# Tuning a minibinder against a YbaB/EbfC family protein

The starting design was a helical minibinder of 66 residues, and its target was a YbaB/EbfC family DNA-binding protein from Pseudonocardiaceae. All structures here were predicted, and every verdict on binding was computed from them rather than measured.

Target sequence: MAHYRDQRASALDYQRRLGEVAATATSPRRVVSVTVGGQGQVTDVSFPTGAYKRMAPAELASAILSTIAEARDKALDEAADLLAPMLPPGLDARQVMRGQADIGAVLPPEPPVVGLTEEEL

Starting binder: DSYYYYEYYYNLLSIIARFIINFLFGGNKKLFKEVLEILEKNRYKSPKKTYKKLQKLFKKYKKLQQ

Modelled complex:
């Protein structure tokens, strides 16, 4: 009982703290700056200098896209740090969050049955 | 014990799936609803089998994005 309540409280705290994540990345020469939230959403794009005025549109678009990717990566890192205490040993939280971890390899096929009651439902 | 076992893995799979949907599928709301249905229907079943069902669903949506 206590472990379940502690785990549930930790999961709710994780979700709350995830909602507070705001990760910012800035491109080389500070052309563009992007902020991403804990669920991968872009929440802000700014141009801290005037450098964008001297860029070809394709060059600027590339800088924006790469900066979004960096900000999303930082947001993922922050979220992964929040998740890591909940993971079984041997899993990399970053890889888990990217869908690249072999989670199935560490998941048990069935729970133990012997000596258990309603908890096995 | 097994009581915490099912709740632990339900919460774990839910968190992992939410992140996969947000970061890989743009927060696709239809996919999110389908994932929740799988998680609830399989709440007291094998976590490994449940994850395989989620992987199938993610592969379906990845194909649709191409």
């Amino acid at each position: 009982m206590a472990h379940y309540r502690d785990q549930r409280a930790s999961a709710l705290d994780y979700q709350r703290r995830l909602g507070e994540v705001a990760a910012t990345a800035t491109s080389p020469r500070r052309v563009v700056s992007v902020t991403v939230g804990g669920q991968g959403q872009v929440t802000d794009v700014s141009f801290p200098t005037g450098a964008y005025k001297r860029m070809a549109p394709a060059e600027l678009a590339s800088a924006i896209l790469s900066t979004i990717a960096e900000a999303r990566d930082k947001a993922l890192d922050e979220a992964a740090d929040l998740l890591a205490p909940m993971l079984p040993p041997g899993l990399d939280a970053r890889q888990v969050m990217r869908g690249q971890a072999d989670i199935g390899a560490v998941l048990p096929p069935e729970p133990p049955v012997v000596g258990l009651t309603e908890e096995e439902l | 014990d097994s009581y915490y076992y099912y709740e632990y893995y339900y919460n774990l799979l839910s968190i992992i799936a939410r992140f996969i949907i947000n970061f890989l599928f743009g927060g696709n709301k239809k996919l999110f609803k389908e994932v929740l249905e799988i998680l609830e229907k399989n709440r007291y079943k094998s976590p490994k089998k449940t994850y395989k069902k989620l992987q199938k669903l993610f592969k379906k949506y990845k194909k649709l994005q191409q």

The binder's first helix lay across the target. Its tyrosine-rich beginning met the target's first helix and proline-rich tail, while binder Phe19 and Phe23, farther along, reached target Leu18, Gln39, Leu76, Ala79 and Met97. From the binder's third helix, Lys48 and Tyr51 rested against the target stretch from Ile103 to Pro109.

## 1. p.Leu12Ile + p.Ser46Val

Binder Leu12 rested on target Pro88, and binder Ser46 hydrogen-bonded to the backbone of target Pro109. Following these mutations, the binder was predicted to bind less tightly than the starting design. No reliable pose emerged. Valine lacks serine's hydroxyl and isoleucine branches closer to the backbone than leucine, so either could have disturbed the fit.

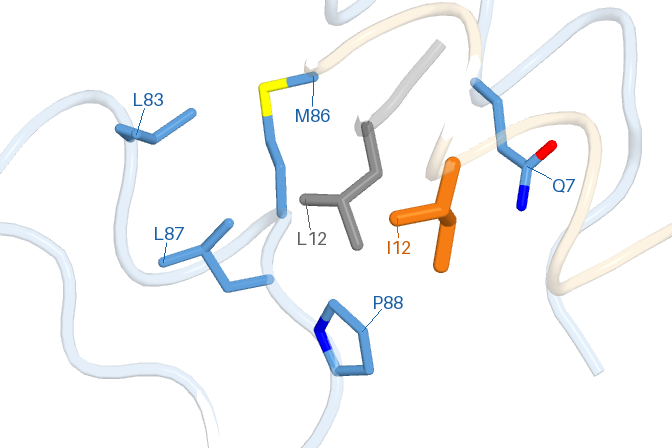
Binder p.Leu12Ile near target Met86, Leu87 and Pro88, with the old side chain gray, the new one orange and target residues blue. Each close-up shows one of several predicted models, with close polar atoms joined by dashes; the text follows the consensus of the predictions, so the two can differ.

## 2. p.Tyr44Gln + p.Pro47Asp

Binder Tyr44 grazed target Leu121, and binder Pro47 brushed target Leu107 and Pro108. Per the model, the pair probably impaired recognition of the target. The variant could not be placed with confidence. Such light contacts explain little, though aspartate may have been a poor neighbor for the nonpolar tail.

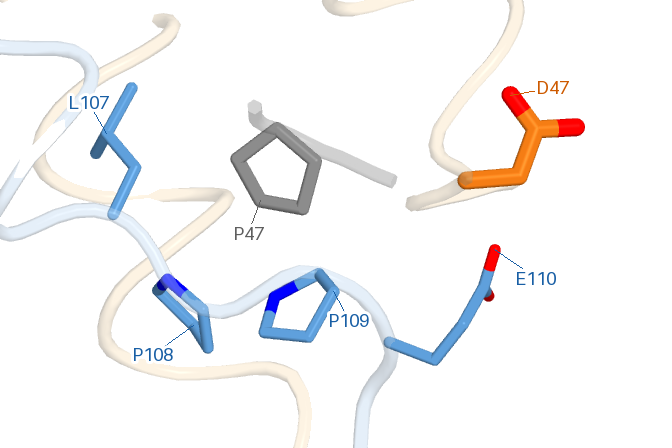
Binder p.Pro47Asp, overlaid on the earlier design's pose, beside target Leu107 to Glu110.

## 3. p.Tyr9Asn + p.Ile15Trp

Binder Tyr9 lay against target Leu107 and Pro108, and binder Ile15 against target Tyr14 and Met86. So altered, the binder was expected to bind less readily. Its placement was again uncertain. Asparagine offers little nonpolar surface, and tryptophan may have crowded a site suited to isoleucine.

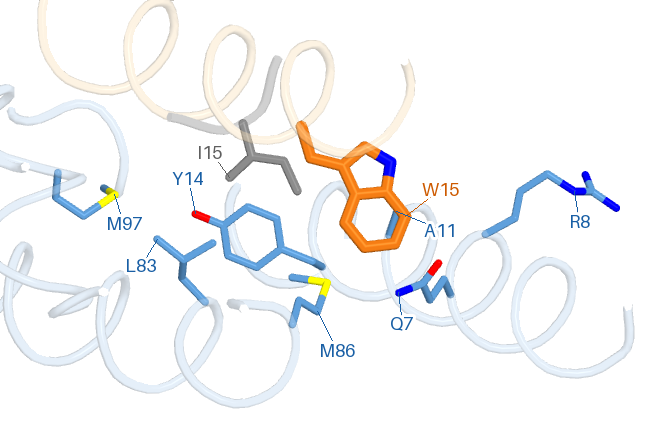
Binder p.Ile15Trp among target Ala11, Tyr14, Leu83 and Met86.

## 4. p.Tyr5Met + p.Leu24Asn

Binder Tyr5 contacted target Pro108 and Pro111, while binder Leu24 only skimmed target Arg98. With both mutations in place, the binder far outperformed the starting design in the prediction and became the best design so far.

Met5 lay against target Pro112, and Asn24 hydrogen-bonded to the backbone of target Met97. Binder Tyr6, Ile15 and Pro47 also picked up target Pro112, Ala11 and Pro108, respectively. Flexible methionine may have let the tail settle more closely, but neither mutation was tested alone.

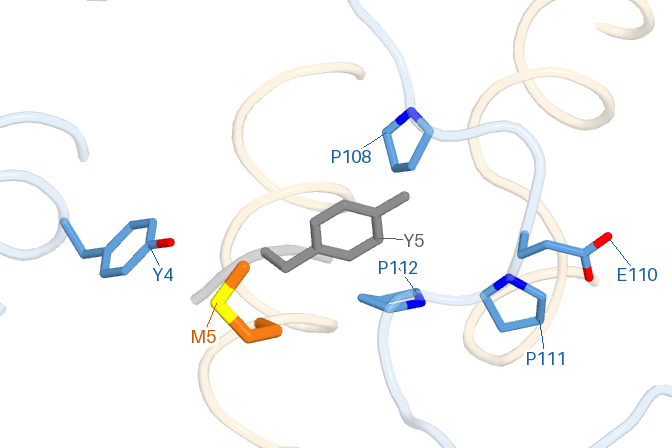
Binder p.Tyr5Met near target Tyr4, Pro108, Pro111 and Pro112.

## 5. p.Asn11Leu + p.Asn22Tyr

Binder Asn11 hardly reached target Arg8, and binder Asn22 leaned on target Gln39. Against the best design so far, predicted binding was about a tie, and the pair was set aside. Leu11 found no lasting partner, while Tyr22 spread over target Leu18, Gly19, Gly38 and Gln39. The wider coverage brought no evident net benefit.

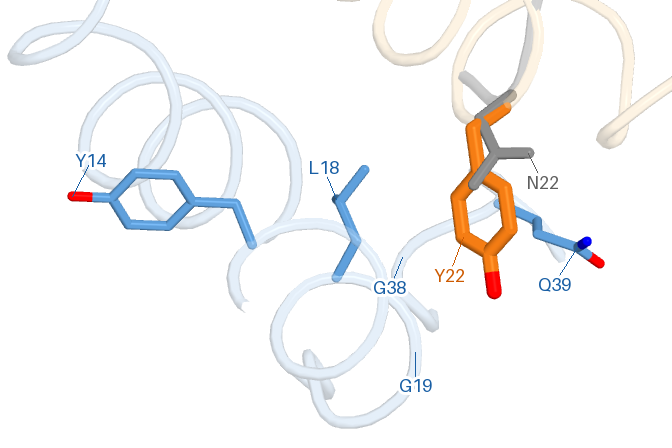
Binder p.Asn22Tyr near target Leu18, Gly19, Gly38 and Gln39.

## 6. p.Tyr4Glu + p.Lys48Ile

Binder Tyr4 touched target Met1 and Tyr4, hydrogen-bonding to the backbone of Met1. Binder Lys48 lay along target Gly104, Leu107 and Pro109, with a backbone hydrogen bond to Pro108. Following these mutations, the binder was predicted to bind more tightly, and both were carried forward.

Glu4 still touched target Met1, and Ile48 met target Gly104 and Leu107. Binder Tyr6 and Tyr8 gained hydrogen bonds to the backbones of target Pro111 and Met86, and binder Phe19 exchanged target Leu83 for Leu76. The gain may have come from this resettling as much as from either new side chain.

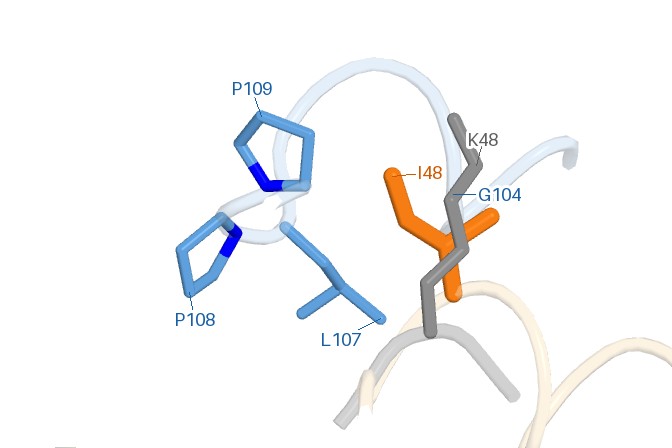
Binder p.Lys48Ile beside target Gly104, Leu107, Pro108 and Pro109.

## 7. p.Asp1Ser + p.Ile20Arg

Binder Asp1 had no stable target contact, and binder Ile20 sat against target Met97. Per the model, the pair probably enhanced recognition, making this the best design so far.

Ser1 stayed free, and Arg20 lay against target Gly99. Binder Ile16 regained target Ile103, whose backbone now accepted a hydrogen bond from binder Tyr51. Arginine can lay its chain on a surface while leaving its charge in water, and removing aspartate may have eased repulsion from the tail's glutamates. Either could have helped.

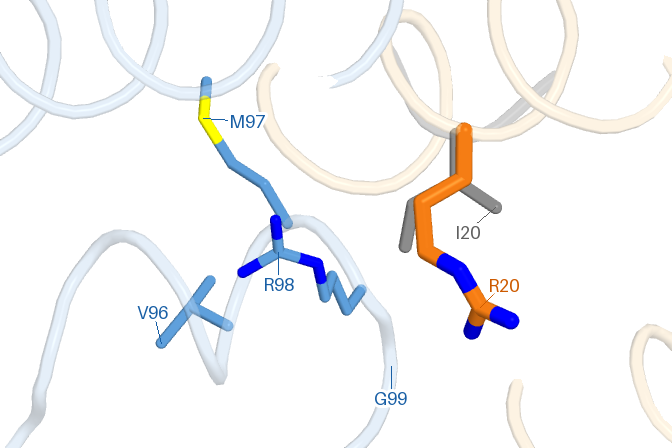
Binder p.Ile20Arg beside target Val96, Met97, Arg98 and Gly99.

## 8. p.Ser2Tyr + p.Asn24Leu

Binder Ser2 brushed target Pro112, and binder Asn24 now only grazed target Arg72 and Met97. Carrying these mutations, the binder was expected to bind about as before, so neither was kept. Tyr2 reached target Leu121, and Leu24 met target Arg98. The harmless return to leucine suggested that Asn24 was not essential in this background.

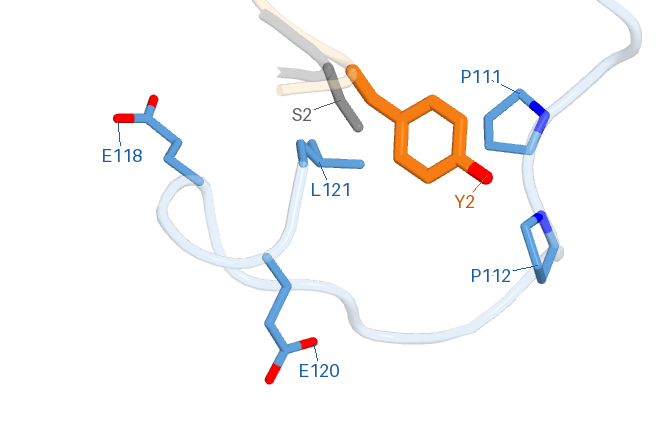
Binder p.Ser2Tyr near target Pro111, Pro112, Glu120 and Leu121.

## 9. p.Ser2Tyr + p.Arg20Leu

Binder Ser2 again began at the edge of target Pro112, and binder Arg20 against target Gly99. With this pair in place, the binder fell far below the best design so far in predicted binding.

Tyr2 met target Pro112 and Leu20 touched target Met97 and Gly99, but the pose moved and binder Phe19 lost target Leu18. Since Tyr2 was tolerated in step 8, suspicion fell on Leu20, although its own contacts did not explain so large a drop.

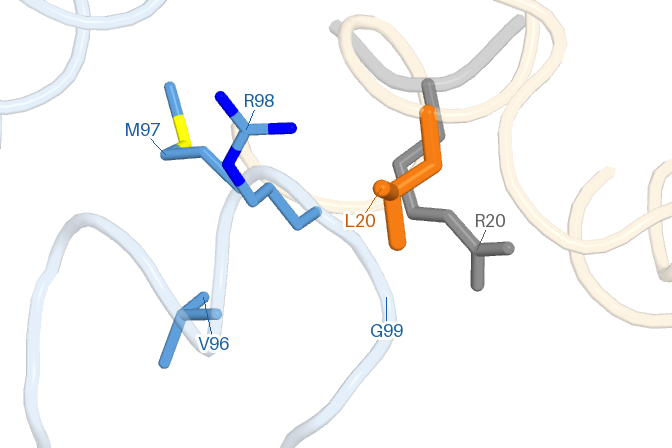
Binder p.Arg20Leu beside target Val96, Met97, Arg98 and Gly99.

## 10. p.Ser46Lys + p.Pro47Leu

Binder Ser46 skimmed target Pro109 and Pro111, while binder Pro47 nestled against target Leu107 and Pro108. In predicted binding, the advantage went to the best design so far by a wide margin.

Neither new residue held a contact. The binder shifted, its Leu12 losing target Pro88 and its Phe23 losing target Gly38 and Ala75. Serine and proline often shape the start of a helix, so replacing them may have upset the geometry facing the tail.

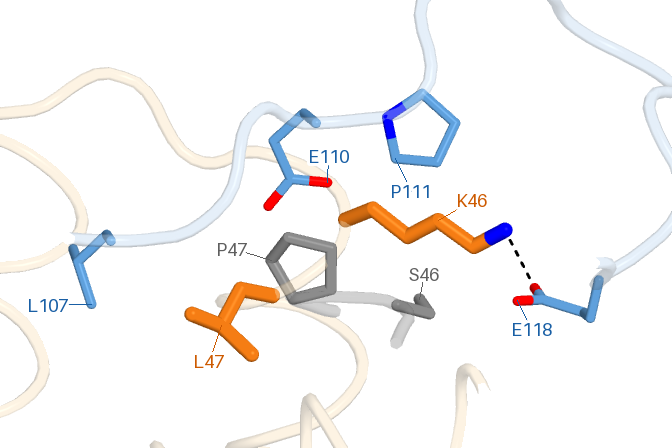
Binder p.Ser46Lys + p.Pro47Leu near target Leu107, Glu110 and Pro111, with the earlier binder overlaid on the variant's pose.

## 11. p.Ser1Arg + p.Asn24Tyr

Binder Ser1 had no regular partner, and binder Asn24 lay just within reach of target Arg72 and Met97. Following these mutations, the binder was predicted to bind about as tightly as the best design so far, which stayed in place. Arg1 remained unengaged, and Tyr24 rested on target Arg98. Both positions seemed peripheral enough to accept quite different side chains.

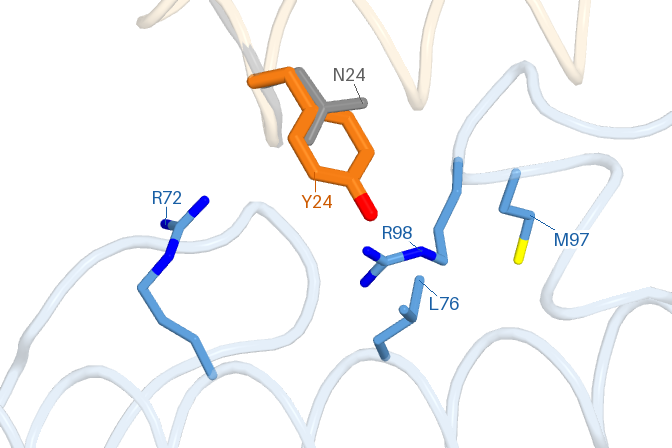
Binder p.Asn24Tyr near target Arg72, Leu76, Met97 and Arg98.

## 12. p.Ser2Tyr + p.Ile48Lys

Binder Ser2 lightly touched target Pro112, and binder Ile48 covered target Leu107, Pro108 and Pro109. Per the model, the pair probably left recognition intact, and it was not adopted. Tyr2 lay on target Pro111 and Pro112, while Lys48 touched only target Gly104. Isoleucine thus appeared dispensable, unless Tyr2 made up for its loss.

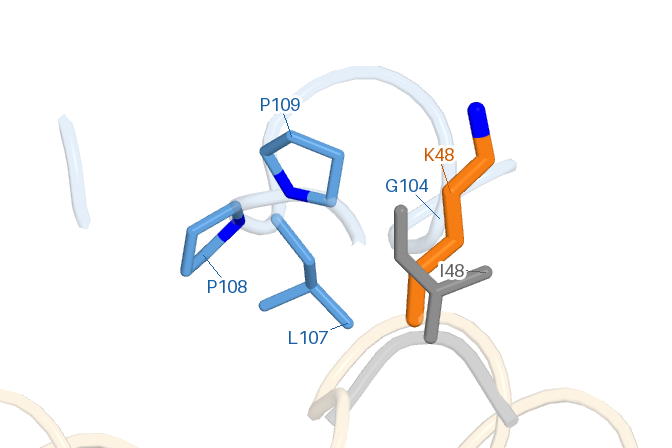
Binder p.Ile48Lys beside target Gly104, Leu107, Pro108 and Pro109.

## 13. p.Glu7Ala + p.Leu12Met

Binder Glu7 grazed target Gln7, and binder Leu12 sat against target Leu87 and Pro88. Thus modified, the binder was expected to bind much as before, and the best design so far stood. Ala7 and Met12 kept the same partners. Methionine, nonpolar and unbranched near the backbone, plausibly filled the same space as leucine.

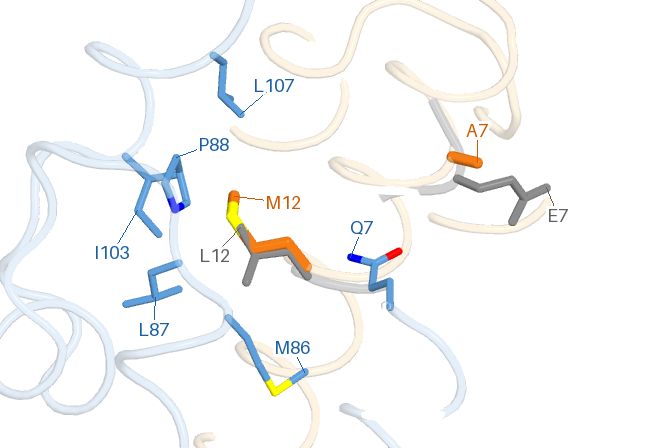
Binder p.Glu7Ala + p.Leu12Met near target Gln7, Met86, Leu87 and Pro88.

## 14. p.Phe19His + p.Arg20Trp

Binder Phe19 sat among target Leu18, Leu76, Ala79 and Met97, with binder Arg20 against target Gly99. With both replaced, the binder was predicted to underperform the best design so far by a large margin.

His19 hydrogen-bonded to target Tyr14 and kept Leu18 and Met97, but no longer reached Leu76 or Ala79. Trp20 stayed by target Gly99. A smaller, polar ring probably suited the greasy pocket poorly, though tryptophan may have shared the blame.

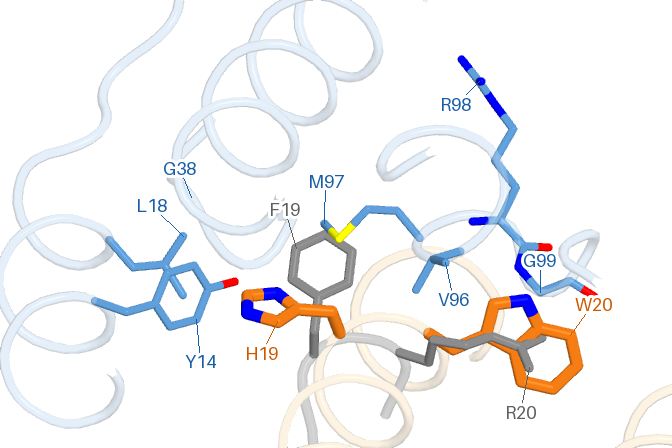
Binder p.Phe19His + p.Arg20Trp near target Tyr14, Leu18, Met97 and Gly99.

## 15. p.Ser1Leu + p.Phe23Gly

Binder Ser1 was unengaged. Binder Phe23 lay between the target's Gly38 to Gly40 loop and its Arg72, Ala75 and Leu76, with backbone hydrogen bonds to Gln39 and Arg72. Predicted binding favored the best design so far over this variant.

Leu1 brushed target Pro112 and Val113, Gly23 scarcely reached target Gln39, and the pose changed. As position 1 had tolerated arginine, the likelier cause was glycine, which leaves the pocket empty and tends to loosen a helix.

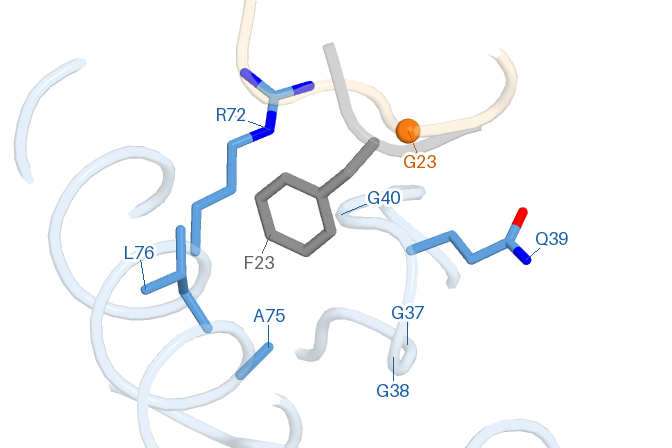
Binder p.Phe23Gly among target Gly38, Gln39, Gly40, Arg72, Ala75 and Leu76.

## 16. p.Phe19Glu + p.Ile48Leu

Binder Phe19 occupied the pocket of target Leu18, Leu76, Ala79 and Met97, and binder Ile48 lay along target Leu107 to Pro109. Following these mutations, the binder was predicted to bind far less tightly.

The complex rearranged, leaving Glu19 against target Tyr14 and Leu18, and Leu48 against target Pro111. Burying a carboxylate among nonpolar groups is costly, so Glu19 was the more probable cause, especially as position 48 had accepted even lysine.

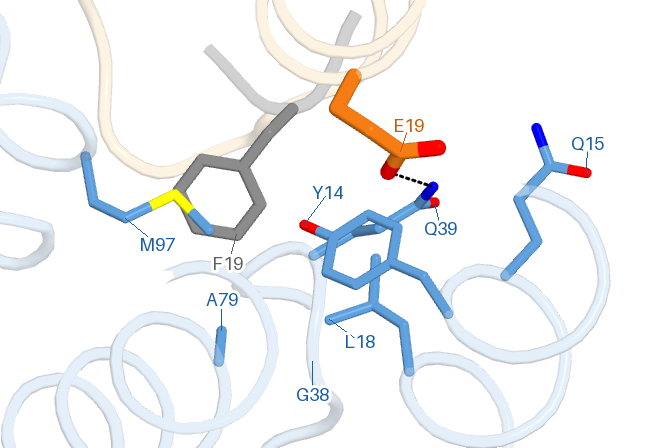
Binder p.Phe19Glu near target Tyr14, Leu18, Ala79 and Met97.

## 17. p.Ser2Ile + p.Phe19Met

Binder Ser2 skimmed target Pro112, while binder Phe19 bridged target Leu18, Leu76, Ala79 and Met97. Per the model, the pair probably impaired recognition.

Ile2 only grazed the end of the target's tail. Met19 touched target Tyr14, Ala79, Leu83 and Met97 but missed Leu18 and Leu76. The drop was milder than in the variants with His19 or Glu19, suggesting that nonpolar character helped but could not replace the phenyl ring's shape.

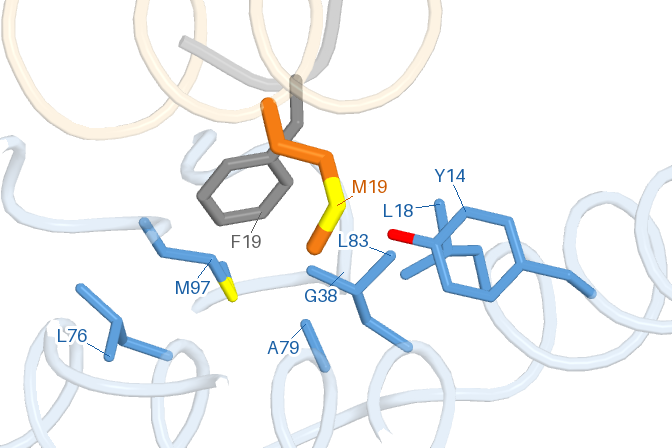
Binder p.Phe19Met among target Tyr14, Leu18, Leu76, Ala79, Leu83 and Met97.

## 18. p.Ser1Ile + p.Met5Leu

Binder Ser1 had no settled contact, and binder Met5 touched target Tyr4 and Pro108. With these mutations, the binder was expected to bind about as readily as before, and neither was retained. Leu5 kept target Tyr4, while Ile1 took over target Pro108, perhaps compensating for the shorter reach of leucine.

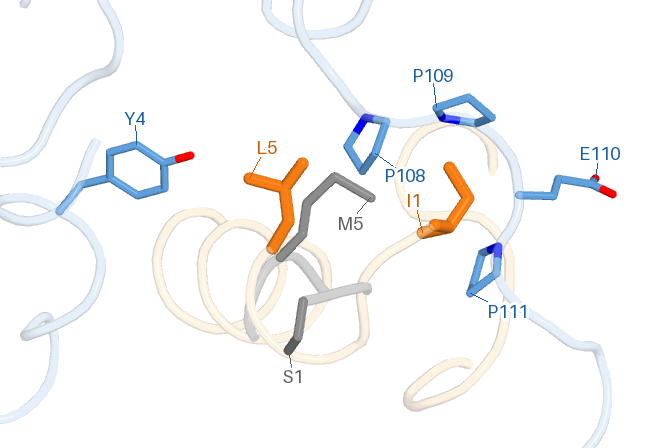
Binder p.Ser1Ile + p.Met5Leu near target Tyr4 and Pro108, with the earlier binder overlaid on the variant's pose.

## 19. p.Ile15Val + p.Tyr51Trp

Binder Ile15 contacted target Ala11, Tyr14 and Met86. Binder Tyr51 lay against target Ile103, Gly104 and Leu107, hydrogen-bonding to the backbones of Ala101 and Ile103. With this pair in place, the binder underperformed the best design so far in the prediction.

In an altered pose, Val15 retained only target Tyr14. Trp51 lay along target Leu107 and Pro109 to Pro111, hydrogen-bonding to the backbone of Pro108. Valine may have been too short, and tryptophan lacks the hydroxyl that probably held tyrosine in place.

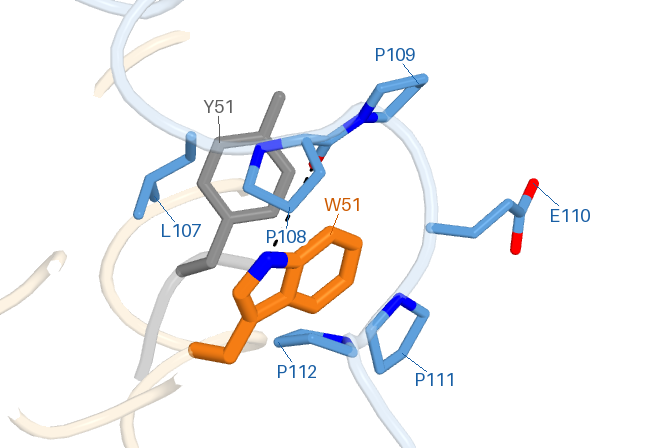
Binder p.Tyr51Trp near target Leu107 to Pro112, with the earlier binder overlaid on the variant's pose.

## The final design and what the target wants

The best design overall came from step 7 and carried p.Asp1Ser + p.Tyr4Glu + p.Tyr5Met + p.Ile20Arg + p.Leu24Asn + p.Lys48Ile. It was predicted to bind far better than the start, with a confidently modelled interface.

Final binder: SSYEMYEYYYNLLSIIARFRINFNFGGNKKLFKEVLEILEKNRYKSPIKTYKKLQKLFKKYKKLQQ

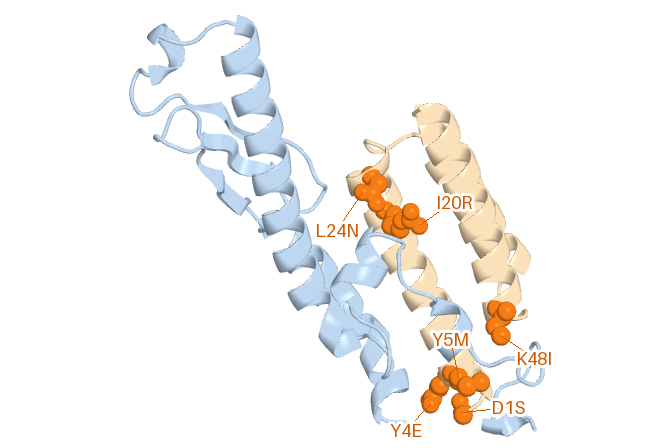
The final complex, with the target pale blue, the binder pale orange and side chains that differ from the start as orange spheres.

The predictions favored a nonpolar face on the binder's first helix, anchored by Phe19 among target Leu18, Leu76, Ala79 and Met97, and by Phe23 between target Gln39 and Leu76. Beside these, they favored leucine or methionine at binder position 12 against target Leu87 and Pro88, isoleucine at 15 against target Tyr14 and Met86, and arginine at 20 by target Gly99.

Along the target's tail, they favored methionine or leucine at binder position 5, Tyr9 against target Leu107 and Pro108, an intact Ser46 and Pro47, and Tyr51 bonded to the target backbone. Binder positions 1, 2, 7, 11, 22, 24 and 48 appeared more forgiving, and extra contacts there brought no clear predicted gain.

Because mutations came in pairs, each preference remained an inference. On that footing, the predictions argued against polar or charged side chains at binder position 19, removing the ring at 23, resizing 15 or 51, leucine or tryptophan at 20, and disturbing the start of the third helix.